Designing an antibody against COG1872

One glutamate on a helix of the target has unusual company. The starting antibody meets it with an arginine, a natural partner, but also with a glutamate of its own, so attraction and repulsion sit side by side. The target is COG1872, a protein from a hydrothermal vent metagenome, and the binder is an antibody Fv with a heavy chain (HC) and a light chain (LC). All structures and binding outcomes here come from computation rather than measurement.

Target sequence: MQREKSSHSDSPTKNYLSPAPDKAGIYLKVILQPGASKEMIVGPYQGSLKVKVNSRPVEGAANKNLVALISKSMHVAKSSIVIKQGKTSRSKVLLIKGITMNEADKYIDAVIAKSNR

Starting antibody: VH: EVQLQESGPSLVKPSQTLSLTCSVTGDSEKVERLSWIRKFPGNKLEYMGYIIYSGYTEYHPSLKSRISITRDTSKNQHYLQLSSVTTEDTATYYCANLTGPYWGEGTLVTVSA VL: DIVLTQSPATLSVTPGDSVSLSCRASQSIDDSLHWYQQKSHESPRLLIKYASTRESGIPSRFSGSGSGTDFTLSINSVETEDFGMYFCQQDDDWPLTFGGGTKLEIK

Structure prediction before any mutation:
Amino acid sequence: MQREKSSHSDSPTKNYLSPAPDKAGIYLKVILQPGASKEMIVGPYQGSLKVKVNSRPVEGAANKNLVALISKSMHVAKSSIVIKQGKTSRSKVLLIKGITMNEADKYIDAVIAKSNR
Amino acid sequence: EVQLQESGPSLVKPSQTLSLTCSVTGDSEKVERLSWIRKFPGNKLEYMGYIIYSGYTEYHPSLKSRISITRDTSKNQHYLQLSSVTTEDTATYYCANLTGPYWGEGTLVTVSA
Amino acid sequence: DIVLTQSPATLSVTPGDSVSLSCRASQSIDDSLHWYQQKSHESPRLLIKYASTRESGIPSRFSGSGSGTDFTLSINSVETEDFGMYFCQQDDDWPLTFGGGTKLEIK
């Protein structure tokens, strides 16, 4: 029975979010759009969260910029973010520690809302 | 709204364990992350660590060997334990939710022989 | 650890003066810098988040600016309730850290 946890759901509400093992945080699937003049979280795209970055996606600079942007958007320290898959790919899976699914869902929705203004 | 309140002893002897409780009242579901912060004499603030609703914790590296942050969701309470205290642990201790933000009133703990 | 250096340590002013408080980070923290006020016997109060965004309910005489390593809190026309301690805090990287504070006191 998980009635008291409905506001702290362990089930994904979006295809790009899922709970991480051991309740440490969440997995976030992203797809990078490189070479953008403005770094931002764009929105859902084919089961991932589309993110614009100003660097080529296979370089360490793109990973650093992605981590910085997610850290700010999710209110977690950069060291709480680990690229688990796709370090040299446009498609990446991030482990984000120290955040709940409810917080991540809320923060992503807020950031997408700001981007559409 | 959320209210946070620290409680526990105001005097602790060196080498003992400091134990504090943070009670969360009001809209407690908004407290997804609970932080402990202390202010030393001389106005220096230190972020000690946090716990999220799932029980995952992160601690300041200088405290990692002697700090424990836990919670009891059925009581809406969070706990700080700091072992092997010295006079250098004398401080006002706060619990806080920094993303709200919400802060407790703080409780002074003096470590003295 | 990211060190935040606040200056001046003490700022003595008369109500009505306008002041600027400085916070410098030991490395770039982009805009992940927040300003708190703490009066005697009170808990810290968030004034400015993300360098320049005023928290809800904070008077417009408070403003923040800067990015990277250099940040400023400005108070236009200091009021008597503004005296107290001011701290900057960064959440760019773990551990989260605070500056050493600036005491704003009546001249």

Residues are numbered sequentially along each chain, not by an antibody numbering scheme. Antibody residues carry the prefix HC or LC, and those without one belong to the target.

The target's glutamate is E103, and its neighbors are HC E32 and HC R33 in CDR-H1. Nearby, CDR-H2 lies against the loops that carry K23, A24, G98 and T100. The light chain covers K72, H75, K78 and S79, pairing aspartates with the lysines. Each trial is compared with the parent sequence, meaning the best design up to that point.

Trial 1. HC E32Y comes out far behind in the prediction. In the parent sequence, this CDR-H1 glutamate hydrogen bonds to T100 and N102 and rests against H8 and E103. Tyrosine removes the like charge beside E103, but the variant has no reliable binding pose. A bulky ring is probably a poor substitute for a carboxylate among these polar groups.

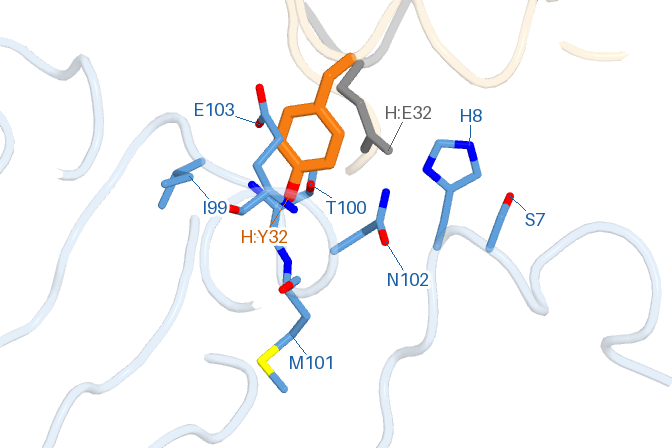
HC E32Y laid onto the earlier design's pose near H8, T100, N102 and E103, with the old side chain gray, the new one orange and target residues blue. Throughout, dashed lines are the polar contacts of just the one model drawn; only those that persist from model to model count as bonds in the text.

Trial 2. With LC D92F, predicted binding is much weaker. The CDR-L3 aspartate lies against K78, forming both a salt bridge and a backbone-to-backbone hydrogen bond with it. Phenylalanine could in principle keep the backbone bond, but it cannot answer the lysine's charge, which may be why no dependable complex emerges.

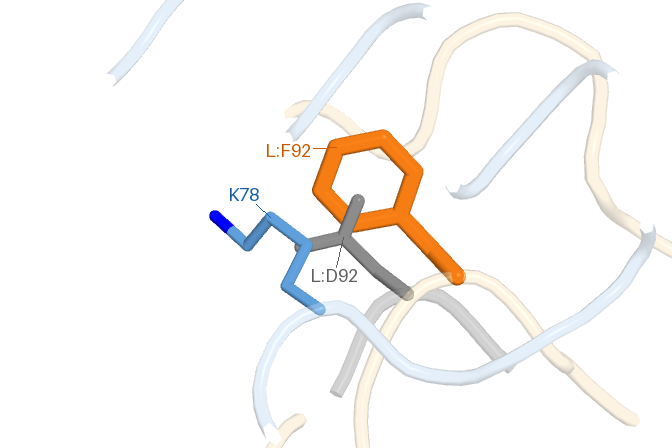
LC D92F shown with the target's K78.

Trial 3. HC S54N is computed to be highly unfavorable. This CDR-H2 serine sits against K23 and hydrogen bonds to its backbone, while the asparagine variant cannot be placed on the target with confidence. Asparagine can also donate a hydrogen bond, but it reaches farther, and a partner fixed in the backbone may have little freedom to adjust.

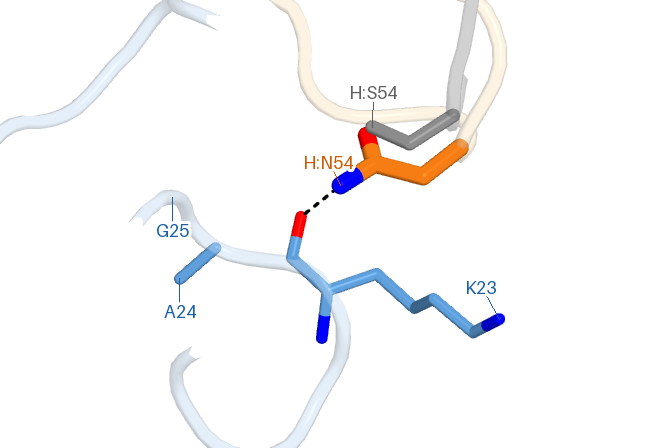
HC S54N beside the target's K23, A24 and G25.

Trial 4. HC E32H falls far behind the parent sequence in the prediction. Histidine is smaller than tyrosine and has ring nitrogens that might take over the bonds to T100 and N102, yet the pose is again uncertain. The position seems to ask for something more specific than a polar side chain.

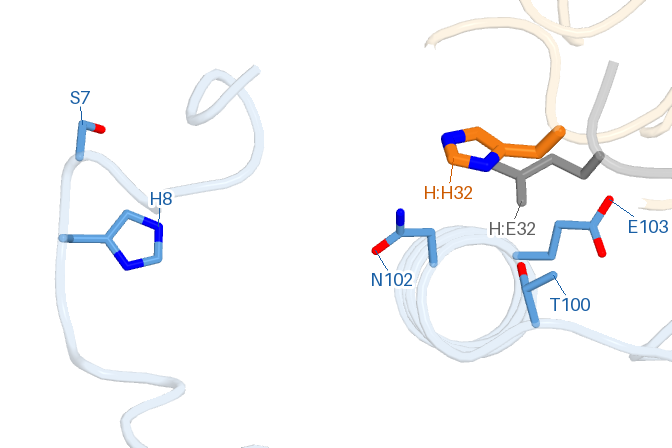
HC E32H with the target's H8, T100, N102 and E103.

Trial 5. Predicted binding is far weaker for HC S54T. Threonine keeps the hydroxyl that serine can offer the K23 backbone and adds only a methyl group, but that is enough to leave the complex in doubt. Together with the asparagine result, this suggests a tight spot with no room for anything larger than serine.

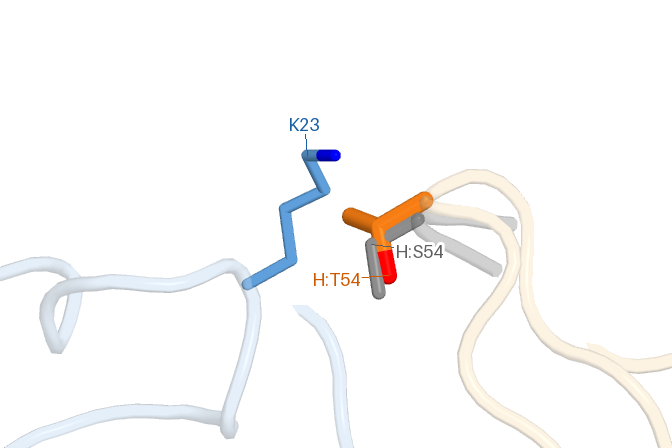
HC S54T next to the target's K23.

Trial 6. HC E29P comes out ahead in the prediction and becomes part of the parent sequence. The glutamate only brushes S7 and H8, and the proline has no consistent contact with the target, so contacts do not explain the gain. Proline restricts the backbone and may steady the CDR-H1 loop that presents HC E32 and HC R33.

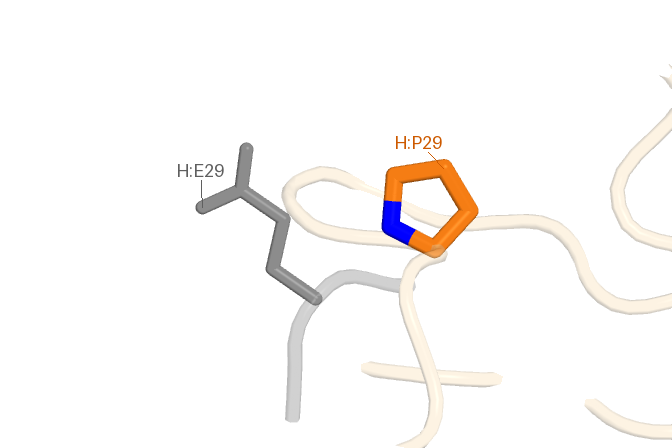
HC E29P, with the old binder laid onto the new pose and no target residue close enough to be drawn.

Trial 7. The combination of HC S54I, HC E58W and LC D92G is computed to be strongly unfavorable. Isoleucine removes the hydroxyl facing the K23 backbone, glycine gives up the salt bridge to K78, and tryptophan replaces a CDR-H2 glutamate that just grazes S80. No trustworthy pose remains. The first two positions have already proved sensitive, but the blame cannot be divided, and the effect of the tryptophan alone is unknown.

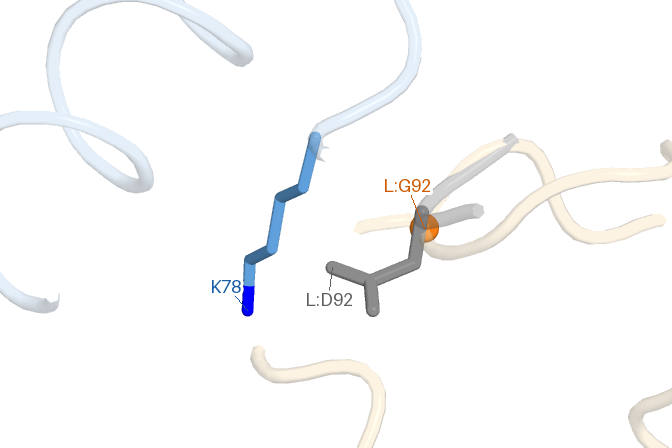
LC D92G laid onto the earlier design's pose, beside the target's K78.

Trial 8. HC R33M makes predicted binding much weaker. In the current parent sequence, the arginine forms a salt bridge with E103 and a hydrogen bond to the backbone of G98, whereas the starting model has it reaching the backbone of M74 and H75. Methionine is long and flexible too, but it has neither the charge nor the hydrogen bond donors. That loss plausibly explains why the variant finds no convincing pose.

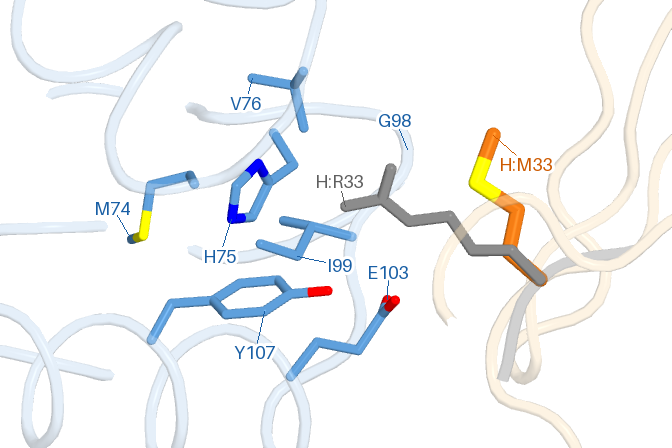
HC R33M laid onto the earlier design's pose, among the target's M74, H75, G98 and E103.

Trial 9. In the prediction, HC Y56D trails by a wide margin. The CDR-H2 tyrosine spreads its ring over A24, K97 and G98, and with aspartate the binding mode becomes unreliable. An acid near K97 might look attractive, but this patch appears to need a broad surface against it, which a short, charged side chain cannot supply.

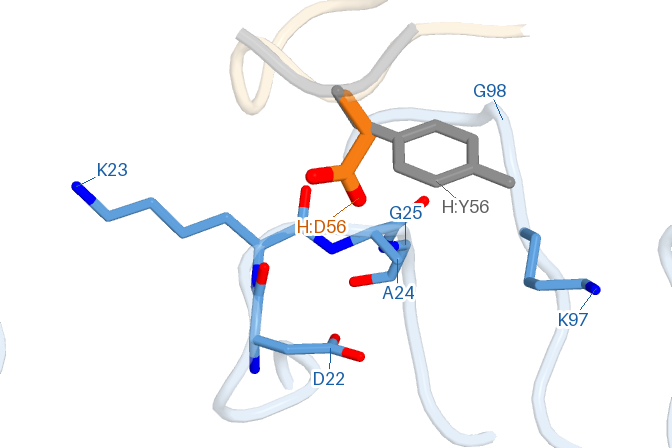
HC Y56D laid onto the earlier design's pose, near the target's A24, K97 and G98.

Trial 10. HC Y53S, LC D30G and LC D93E together leave predicted binding about the same, and none is carried forward. HC position 53 is only lightly in touch with T100 before and after. The glycine in CDR-L1 gives up a salt bridge to K78, and the glutamate in CDR-L3 trades the aspartate's hydrogen bonds to S79 for glancing contact with A77, K78 and S79. These polar contacts may be dispensable, although gains and losses among the edits could also cancel.

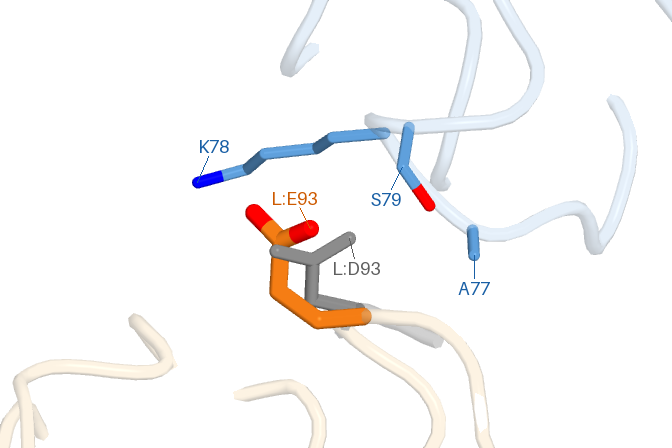
LC D93E alongside the target's A77, K78 and S79.

Trial 11. HC E32N is computed to be very unfavorable. The glutamate in the parent sequence still hydrogen bonds to T100 and N102 and lies against E103. Asparagine avoids both the charge clash and the bulk of a ring, yet it gives no settled pose. It is shorter as well as neutral, so either reach or charge could be what is missing.

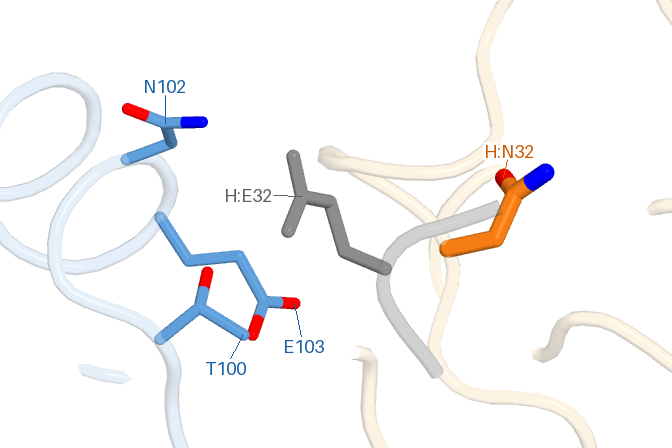
HC E32N laid onto the earlier design's pose, by the target's T100, N102 and E103.

Trial 12. With HC E32Q, the design comes out far behind in the prediction. Glutamine matches glutamate in length and nearly in shape, but this complex is also uncertain. All the replacements tried here lack the carboxylate, which points to that group as the requirement. Its strength as a hydrogen bond acceptor for T100 and N102 may outweigh any repulsion from E103, especially with the positive HC R33 next door.

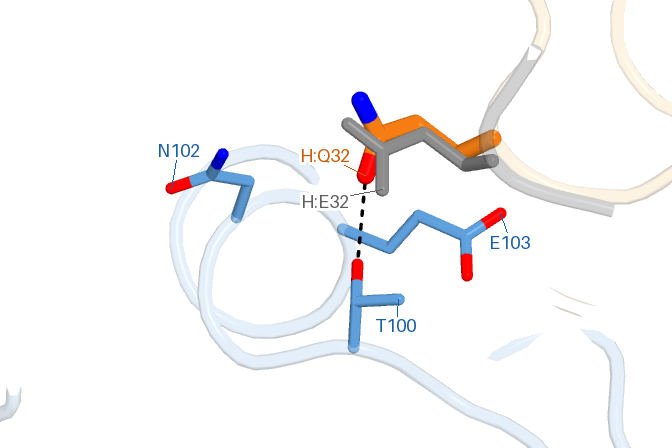
HC E32Q with the target's T100, N102 and E103.

Trial 13. Predicted binding becomes much weaker with HC I52L. The CDR-H2 isoleucine fits against the loop formed by G98, I99 and T100, and the leucine variant has no well-defined place on the target. The two side chains have the same size and similar hydrophobicity but branch at different carbons, so shape is the likely issue.

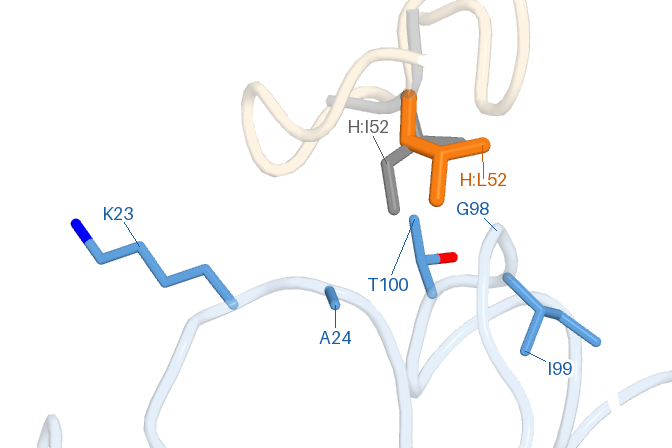
HC I52L laid onto the earlier design's pose, against the target's G98, I99 and T100.

Trial 14. LC D93S is computed to be favorable and joins the parent sequence. The aspartate's hydrogen bonds to S79 disappear, and the serine only skims A77 and S79. Elsewhere, LC W94 gains a backbone hydrogen bond to S79, and HC R33 and HC T99 settle against H75, while HC Y56 loses its packing on K97 and LC Y50 its packing on H75. The smaller, neutral side chain may let CDR-L3 sit better on the target, with a neighbor taking over the link to S79.

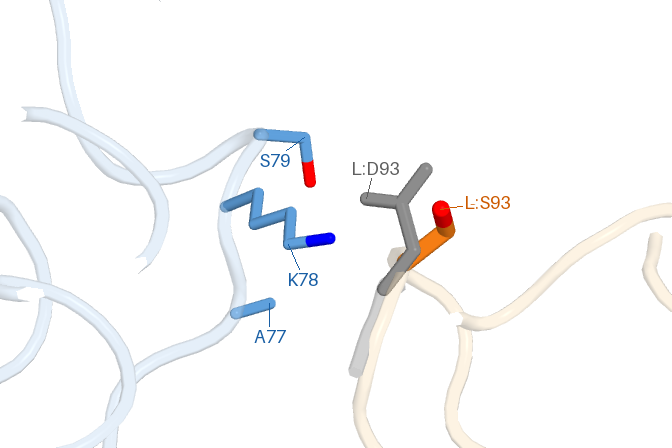
LC D93S beside the target's A77, K78 and S79.

Trial 15. With HC Y53T, HC P101D and LC D91S, predicted binding is stronger, and all three are kept. Their own contacts hardly change: HC position 53 still grazes T100, HC position 101 in CDR-H3 has no lasting target contact, and LC position 91 in CDR-L3 still brushes V76 and A77. However, HC Y56 returns to K97 and LC Y50 packs against H75 again. The benefit may come from small shifts in the loops, and no single edit can be credited.

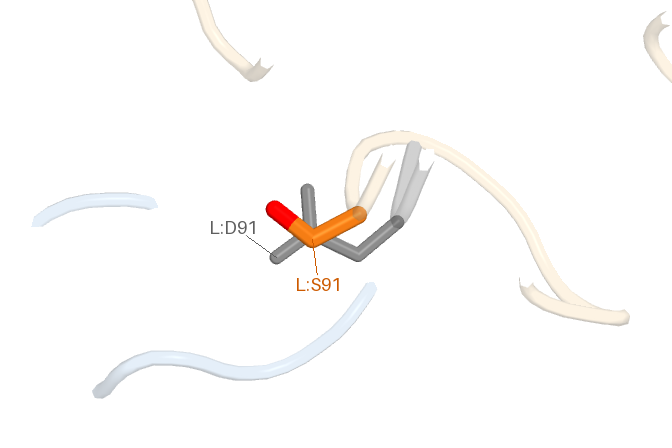
LC D91S, with no target residue close enough to be drawn.

The best design overall is the one from trial 15, which carries HC E29P, HC Y53T, HC P101D, LC D91S and LC D93S. Its predicted binding is far stronger than that of the starting antibody, and its interface is modelled with confidence.

Final antibody: VH: EVQLQESGPSLVKPSQTLSLTCSVTGDSPKVERLSWIRKFPGNKLEYMGYIITSGYTEYHPSLKSRISITRDTSKNQHYLQLSSVTTEDTATYYCANLTGDYWGEGTLVTVSA VL: DIVLTQSPATLSVTPGDSVSLSCRASQSIDDSLHWYQQKSHESPRLLIKYASTRESGIPSRFSGSGSGTDFTLSINSVETEDFGMYFCQQSDSWPLTFGGGTKLEIK

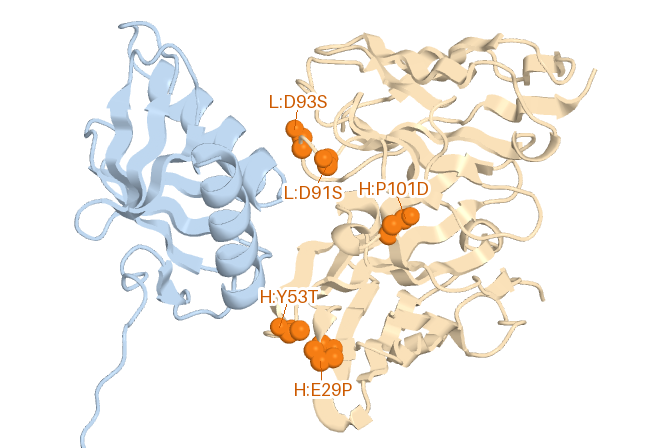
The whole final complex, with the target pale blue, the binder pale orange and the side chains that differ from the start as orange spheres.

So what does this target want from a binder? Around E103, the predictions favor a charged pair: glutamate at HC 32 to hydrogen bond with T100, and arginine at HC 33 to form the salt bridge and reach the target's backbone. In CDR-H2 they favor a close fit, with isoleucine at HC 52 against G98 to T100, a small serine at HC 54 for the K23 backbone, and a tyrosine ring at HC 56 over A24, K97 and G98. On the light chain they favor aspartate at LC 92, facing K78. HC Y50 on G98, LC D31 on K72 and LC Y50 on K72 and H75 also contribute contacts, though no trial tests them.

The predictions argue against neutralizing HC E32, stripping the charge from HC R33 or LC D92, enlarging HC S54, or swapping the ring of HC Y56 for a short acid. Even conservative replacements fare badly in this core. The computed gains come from its margins, with proline at HC 29, serine at LC 93 and the combined edits at HC 53, HC 101 and LC 91, where the new side chains touch the target lightly or not at all.